Minibinder mutants against a cyanobacterial 2Fe-2S ferredoxin

The target is a 2Fe-2S ferredoxin from Cyanobacteriota.

Target sequence: MSEPASPSPGMPQRHLVMVCQNRSCLRSGSERVLEQFQQYSCPQRLISASGCMGQCGSGPMVRVFPEGIWYCRVRPQDVKDIVQQHLDQGQPIHRLLHPRFHPPQDAYSFPGHSS

Starting binder sequence: GPPPGGGPGNVLNEDPEEAKRAFEQFIEDLKKAIEEIETLEEVKKLKMVVKLLLGLLEDLTSEKVKELKKKLMEEAKELMKKLEELEKKYKAQQ

Co-folded model of the target and the binder:
């Protein structure tokens, strides 16, 4: 709860953000999501359009690499949080995580505990 | 097992099938975008994308993805050469 916003060890130096522009995601507003992300382009963080990601029912879909994060139902107003908290500070936005691909955060917070 | 290093990790370095799918799909989409380029601004944007792709590929260090990395680096460099040729073309038209 009270952790400072410091970069995590192993935070990647470069991010690629892929915003789905398949027809289903476009109809859910992903064009505006892409445009919002593009306001934050820089040499260490690049925003790209992508085709179908196989999860079009949960659009707009956004993937962030190299972590392999799947965000779903991303709206233009969510973009600022993703950039500032996840891309700048290494803290994924939990409310946007696709539940099929991202089980509860506990899997990353308790290394080796359940052995 | 627990994630290595205590952080989110680099799934592209640890899972060859995920890396293959993500990068090959991305490169396929990139090739389509290059064929549809109409402006110098689009060329410059895609050059930044390919440069970042090359950086992400260079970050891969696992033996599990060594051959995939080599293949994808070669494809990304080929795309960069094509984009540089397009950039010269559009600049000459201005």
């Amino acid at each position: 709860m009270s952790e400072p916003a410091s970069p995590s060890p192993g935070m990647p130096q470069r991010h690629l953000v892929m915003v789905c522009q398949n027809r289903s995601c476009l109809r859910s507003g992903s064009e505006r999501v892409l445009e919002q992300f593009q306001q934050y382009s820089c040499p260490q963080r690049l925003i790209s359009a992508s085709g179908c990601m196989g999860q079009c029912g949960s659009g707009p879909m956004v993937r962030v690499f190299p972590e392999g994060i799947w965000y779903c139902r991303v709206r233009p107003q969510d973009v600022k949080d993703i950039v500032q908290q996840h891309l700048d500070q290494g803290q994924p936005i939990h409310r946007l995580l696709h539940p099929r691909f991202h089980p509860p955060q506990d899997a990353y917070s308790f290394p080796g505990h359940s052995s | 097992g627990p994630p290595p290093g205590g952080g989110p990790g680099n799934v592209l370095n640890e899972d060859p099938e995920e890396a293959k799918r993500a990068f090959e799909q991305f490169i396929e989409d990139l090739k389509k975008a290059i064929e549809e380029i109409e402006t110098l601004e689009e060329v410059k944007k895609l050059k930044m994308v390919v440069k970042l792709l090359l950086g992400l590929l260079e970050d891969l260090t696992s033996e599990k993805v060594k051959e995939l990395k080599k293949k994808l680096m070669e494809e990304a460099k080929e795309l960069m050469k094509k984009l540089e040729e397009l950039e010269k073309k559009y600049k000459a038209q201005q």

All structures and binding effects here are computed predictions, not measurements.

The first mutant carries P3I, N10H and L52I. In the binder's N-terminal loop, Pro3 has no lasting contact and Asn10 rests on target Pro66; Leu52, in helix 2, lies against target Arg14, Arg45 and Leu46. The set is predicted to be harmful, so the start remains the working design. The model cannot place the mutant reliably, leaving the cause open.

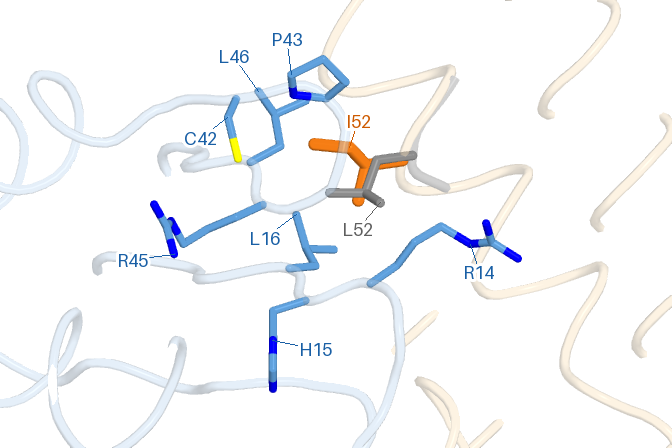
L52I overlaid on the earlier pose, with the old side chain gray, the new one orange and target residues, including Arg14, Arg45 and Leu46, blue. These views use one predicted model apiece and draw its polar contacts as dashes; the text follows the consensus of the predictions, so the two can differ.

Next come G9S, E18A and D29P. Binder Gly9 grazes target Pro66 and Glu67. In helix 1, Glu18 forms a salt bridge with target Arg63, and Asp29 brushes target Ser50 and Gly51. By the model, this mutant is about as likely to bind as the working design, and it is not kept. Its pose is uncertain, so it says little about tolerance for a lost salt bridge or a helical proline.

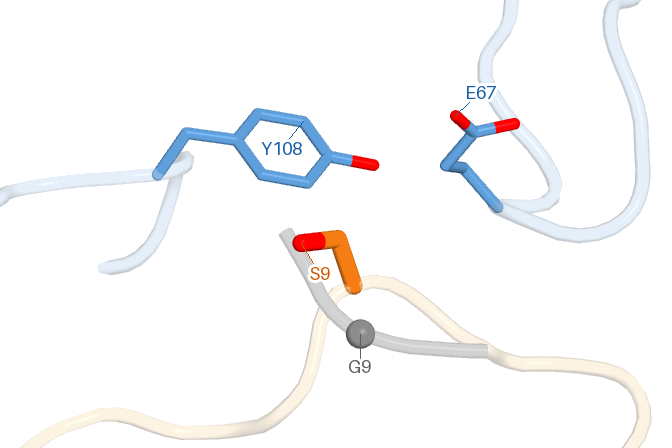
G9S with target Glu67 and Tyr108.

N10Y, V11R and A22T change the loop and helix 1. Binder Asn10 touches target Pro66, Val11 makes a backbone-to-backbone hydrogen bond with that proline and touches target Glu67 and Gly68, and Ala22 sits on target Phe65. The model finds binding less likely. No dependable pose emerges, though three larger side chains may fit this patch poorly.

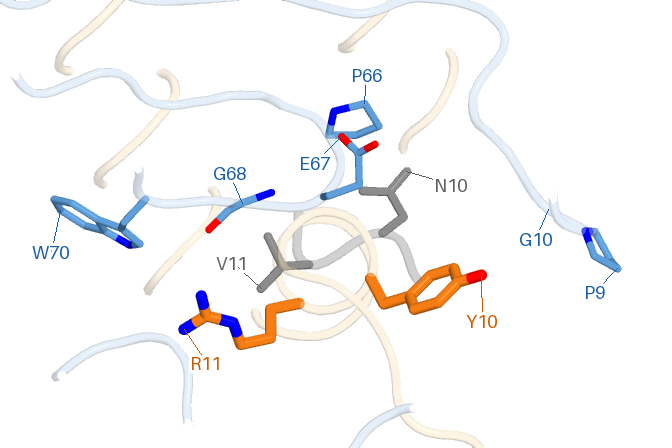
V11R and N10Y overlaid on the earlier pose, with target Pro66, Glu67 and Gly68.

E18N removes the charge that pairs with target Arg63, while M48Q changes a helix 2 residue with no persistent contact. Together they are predicted to be harmful. The mutant has no reliable placement, and the missing charge is an incomplete explanation, since the mutant containing E18A held level.

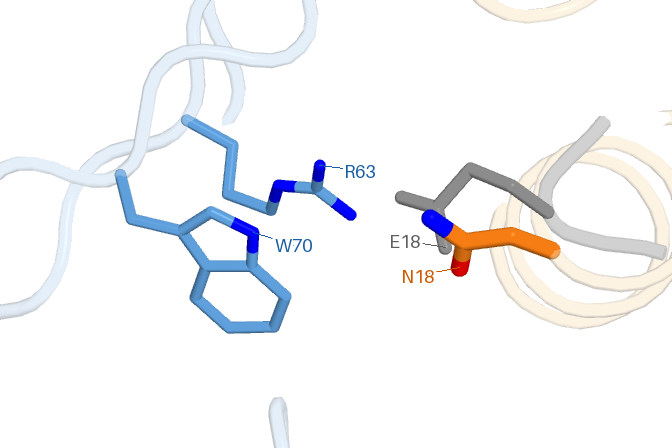
E18N overlaid on the earlier pose, with target Arg63 and Trp70.

Q25K, G55D and L56Y span helices 1 and 2. Binder Gln25 skims target Ser50 and Gly51, Gly55 just reaches target Arg14, and Leu56 lies on target Leu16. This mutant is less likely to bind, by the model. Its pose is unresolved, so no contact accounts for the decline.

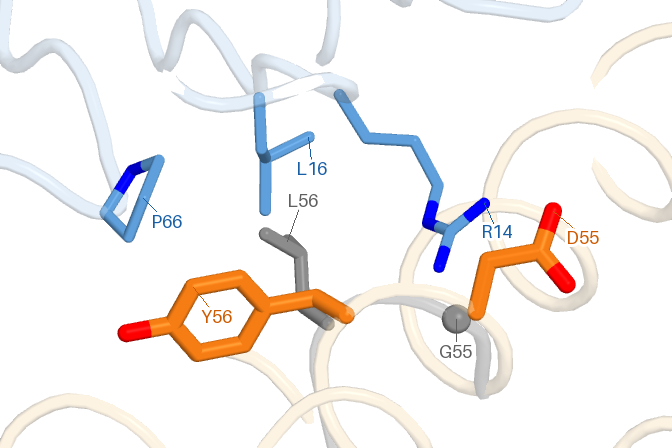
L56Y and G55D overlaid on the earlier pose, with target Arg14, Leu16 and Pro66.

Another mutant combines G7I, E18R and L52K. Binder Gly7 has no stable partner, Glu18 pairs with target Arg63, and Leu52 meets target Arg14, Arg45 and Leu46. The combination is predicted to be harmful. There is no trustworthy pose, but placing positive charges near target arginines could cause repulsion.

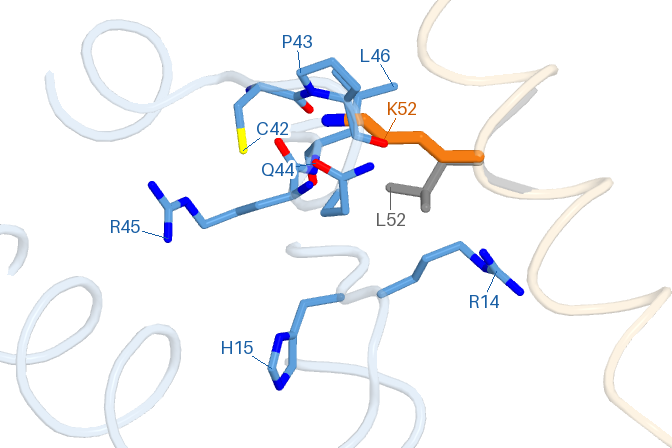
L52K overlaid on the earlier pose, with target Arg14, Arg45 and Leu46.

D29Y, V49Q and L52A follow. Binder Asp29 only brushes target Ser50 and Gly51, Val49 rests on target Leu46, and Leu52 meets target Arg14, Arg45 and Leu46. The mutant is far more likely to bind, by the model, and becomes the working design. The pose shifts: Tyr29 hydrogen-bonds to target Gln38 and lies over target Ser48 and Ala49, Gln49 stays on target Leu46, and Ala52 fits against target Pro43 and Leu46. Binder Met48 now reaches target Pro43 too. Alanine may let helix 2 settle closer while tyrosine spans a gap that aspartate cannot, but their contributions are not separated.

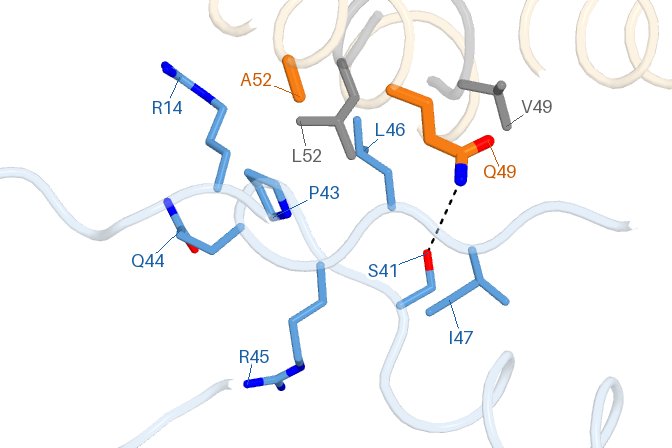
L52A and V49Q with target Arg14, Pro43, Arg45 and Leu46.

L12I, E18D and F26L are tried on this background. Binder Leu12 covers target Phe65 and Pro66, Glu18 pairs with target Arg63, and Phe26, in helix 1, touches target Leu16, Leu46 and Ser48. The model rates binding less likely. Asp18 keeps the salt bridge and binder Leu56 gains contact with target Leu16, but Ile12 loses target Phe65 and Leu26 loses target Ser48. Thinner packing on these strands may be the cost.

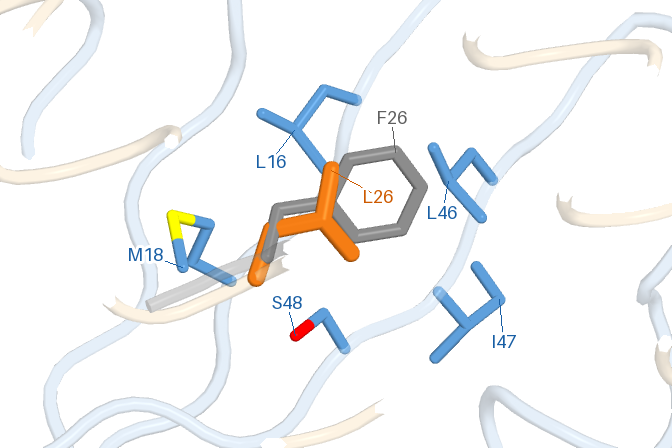
F26L with target Leu16, Leu46 and Ser48.

G7P alters a binder loop residue without a regular contact, and D59V replaces a helix 2 aspartate that now only grazes target Arg14. The pair is predicted to be very harmful. With no credible pose, a stiffer loop and the loss of a negative charge near that arginine both remain possible causes.

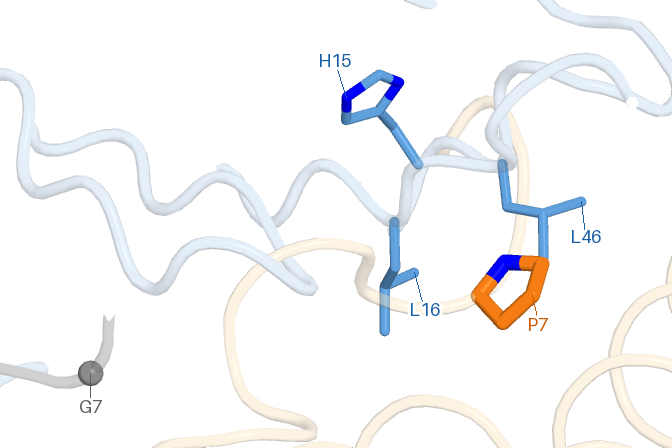
G7P overlaid on the earlier pose, with target His15, Leu16 and Leu46.

F26S, A52E and L53I surround target Leu46. Binder Phe26 touches it along with target Leu16 and Ser48, Ala52 touches it along with target Pro43, and Leu53 scarcely reaches it. Binding is much less likely, by the model. Glu52 gains a salt bridge with target Arg14 and Ile53 settles on target Leu46, but Ser26 makes only glancing contacts. The new charge pair probably cannot repay the packing lost at binder positions 26 and 52.

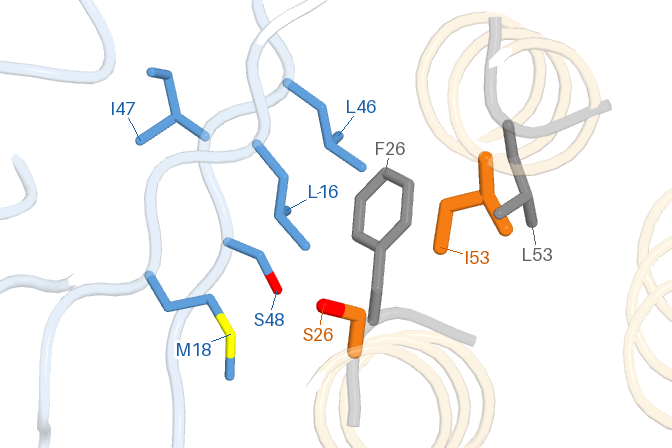
F26S and L53I with target Leu16, Met18, Leu46 and Ser48.

The next mutant carries N10V, E18L and F26T. Binder Asn10 rests on target Pro66, Glu18 pairs with target Arg63, and Phe26 spans target Leu16, Leu46 and Ser48. The set is predicted to be helpful, and all three mutations enter the working design. Thr26 touches target Leu46 and hydrogen-bonds to target Ser48, and Leu18 lies on target Phe65. Binder Leu53 gains packing against target Leu46, and Leu56 against target His15 and Leu16. Meanwhile, Val10 hardly reaches target Pro66, and binder Val11 loses its backbone bond there. Threonine, with both a methyl and a hydroxyl, may suit the mixed strand surface well enough to outweigh the looser loop and lost salt bridge.

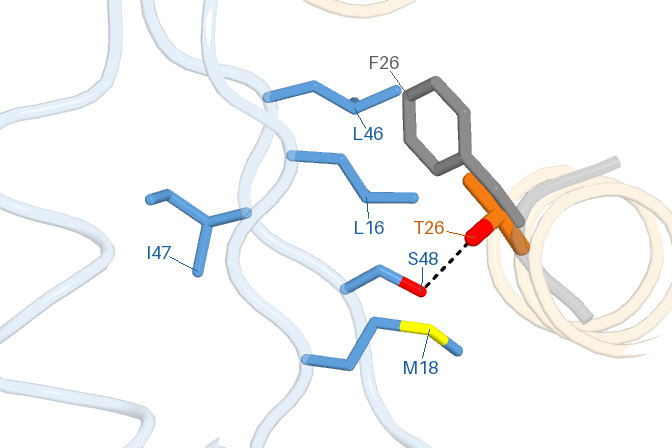
F26T with target Leu16, Leu46 and Ser48.

L12Y, M48F and L56D change three hydrophobic binder residues. Leu12 covers target Phe65 and Pro66, Met48 lies along target Ser41, Cys42 and Pro43, and Leu56 contacts target Arg14, His15, Leu16 and Leu46. The model makes this mutant far less likely to bind and gives it no firm pose. Aspartate beside two target leucines is a plausible liability, though either new ring could also fit badly.

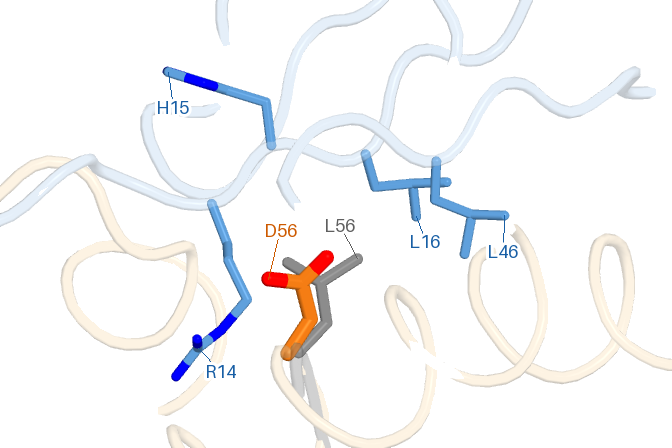
L56D overlaid on the earlier pose, with target Arg14, His15, Leu16 and Leu46.

Q25I and Y29I sit a turn apart in helix 1. Binder Gln25 touches target Ser50 and hydrogen-bonds to the backbone of target Gly51; Tyr29 bonds to target Gln38 and covers target Ser48 and Ala49. These mutations are predicted to be strongly harmful. Ile25 meets target Met18 and Ile29 retains only target Ala49. Binder Ala22 also leaves target Phe65, and Gln49 loses a hydrogen bond to the backbone of target Ile47. Isoleucine side chains cannot hydrogen-bond, which may unsettle both helices.

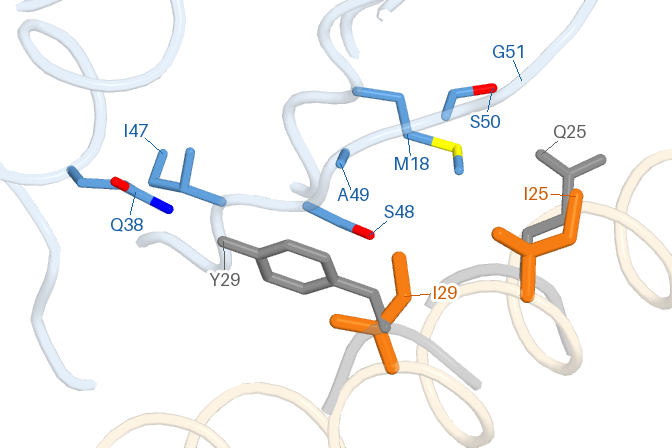
Y29I and Q25I with target Met18, Gln38, Ala49 and Gly51.

L18A, A52I and D59S come next. Binder Leu18 rests on target Phe65, Ala52 on target Pro43 and Leu46, and Asp59 forms a salt bridge with target Arg14. By the model, binding becomes much less likely. Ala18 and Ser59 hold no lasting contacts. Ile52 adds target Arg14 and Arg45, yet binder Gln49 loses its bond to target Ile47, and Leu56 leaves target Leu46. The bulkier residue may prop helix 2 away, compounding the other losses.

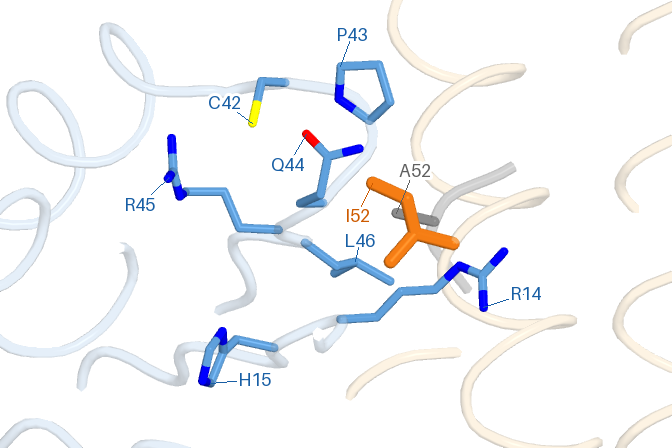
A52I with target Arg14, Pro43, Arg45 and Leu46.

Q49H, L56V and D59L all fall in helix 2. Binder Gln49 hydrogen-bonds to the backbone of target Arg45 and Ile47 and touches target Leu46, Leu56 covers target Arg14 through Leu16 plus Leu46, and Asp59 pairs with target Arg14. The predicted effect is very harmful. No reliable pose is available, but leucine cannot keep the salt bridge, and histidine and valine may lack the needed reach.

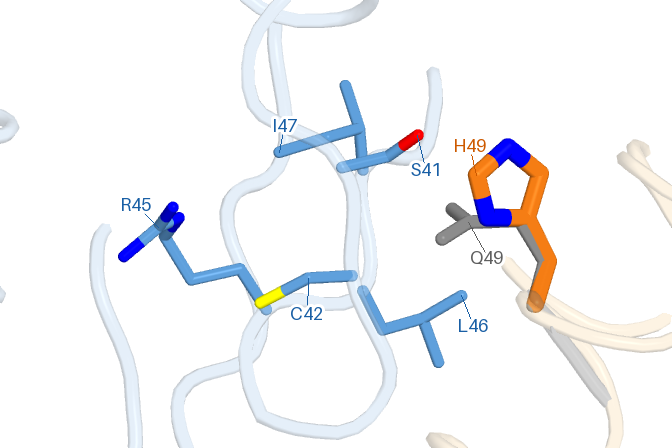
Q49H overlaid on the earlier pose, with target Arg45, Leu46 and Ile47.

Q49W, L53Y and D59E alter the same face, where binder Gln49 bonds to the target backbone, Leu53 rests on target Leu46 and Asp59 pairs with target Arg14. This mutant is far less likely to bind, by the model. Trp49 hydrogen-bonds to target Ser41 and touches target Gln38 and Leu46, while Tyr53 and Glu59 keep their predecessors' partners. Losing glutamine's backbone bonds, or crowding two rings together, may explain the drop.

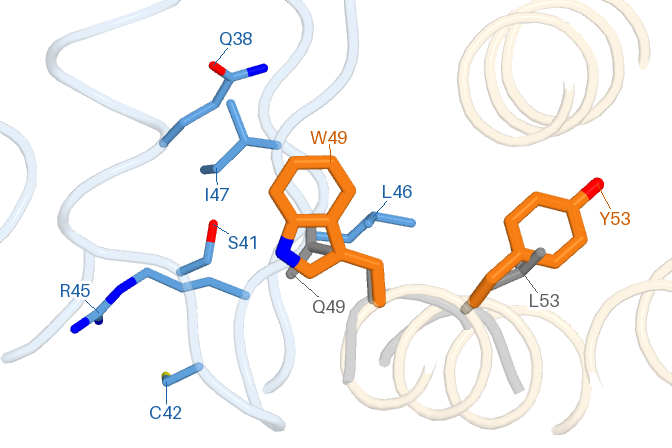
Q49W and L53Y with target Gln38, Ser41 and Leu46.

F23R, Q25N and D59P are tried together. Binder Phe23, in helix 1, grazes target Leu16, Gln25 engages target Ser50 and Gly51, and Asp59 pairs with target Arg14. They are predicted to be highly harmful. The pose is uncertain; proline removes the charge and may distort helix 2, and asparagine may fall short of the target backbone.

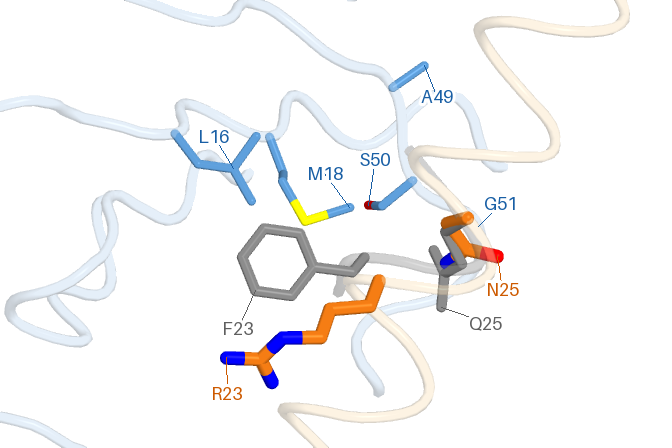
Q25N and F23R overlaid on the earlier pose, with target Leu16, Ser50 and Gly51.

A22I enlarges the binder residue on target Phe65, and Q25E replaces the amide that touches target Ser50 and bonds to target Gly51. The pair is predicted to be harmless but no improvement, and is not kept. Ile22 adds target Leu16 and Met18, Glu25 meets target Met18, and binder Leu30 reaches target Leu46. This packing may offset the lost hydrogen bonds to target Gly51 and Ser48 and the departure of binder Leu18 from target Phe65.

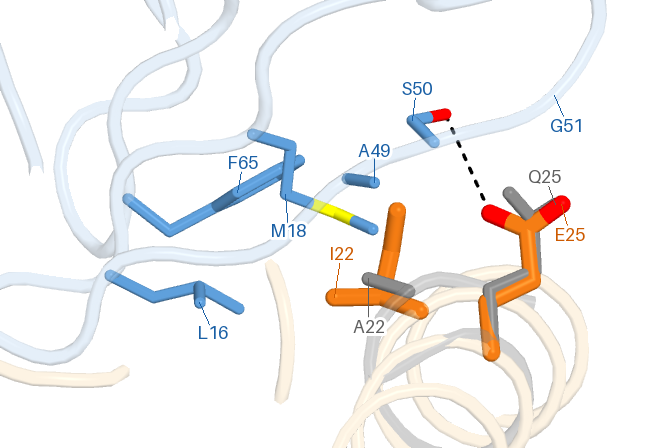
Q25E and A22I with target Leu16, Met18, Gly51 and Phe65.

V10N and L18E return two binder positions to their starting residues. Val10 only skims target Pro66, and Leu18 lies on target Phe65. The mutant is more likely to bind, by the model, and becomes the working design. Asn10 sits against target Pro66 again, and binder Val11 regains its backbone bond there. Glu18 pairs with target Arg63 while still touching target Phe65, so glutamate appears to supply both charge and packing.

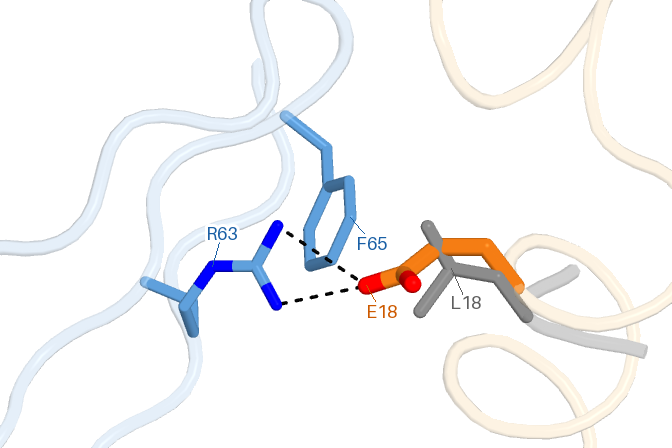
L18E with target Arg63 and Phe65.

This design is the best of the series and is far more likely to bind than the start, by the model. It carries F26T, D29Y, V49Q and L52A. Only F26T separates it from the lower-ranked working design that introduced the other three, so that mutation is predicted to be helpful in its own right on this background.

Final binder sequence: GPPPGGGPGNVLNEDPEEAKRAFEQTIEYLKKAIEEIETLEEVKKLKMQVKALLGLLEDLTSEKVKELKKKLMEEAKELMKKLEELEKKYKAQQ

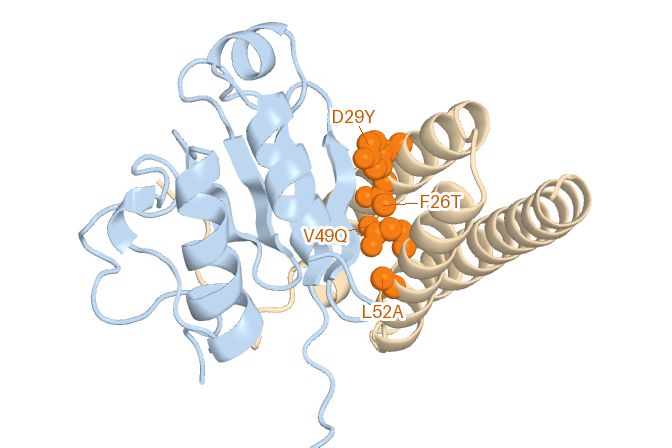
The whole final complex, with the target pale blue, the binder pale orange and side chains that differ from the start as orange spheres.

The predictions favor a binder that covers the target's hydrophobic strand residues Leu16, Leu46 and Phe65 and hydrogen-bonds to the polar groups beside them. On helix 1, they favor threonine at 26 for target Leu46 and Ser48, tyrosine at 29 for target Gln38, and glutamine at 25 for the backbone of target Gly51, although glutamate at 25 is tolerated alongside isoleucine at 22. On helix 2, they favor glutamine at 49 for the backbone of target Ile47, a small alanine at 52 and methionine at 48 against target Pro43, and leucines at 53 and 56 around target Leu46.

Around this core, the modelled interface pairs binder Glu18 and Asp59 with target Arg63 and Arg14, respectively. Binder Asn10, Val11 and Leu12 hold target Pro66, and binder Leu12 and Ala22 cover target Phe65.

The predictions disfavor larger residues at binder position 52, rings at 49, serine at 26, isoleucines at 25 and 29, replacing Leu56, removing the acid at 59, and positive charges facing the target's arginines. These mutations all came in combinations, so each warning is an inference from the mutants that contain it.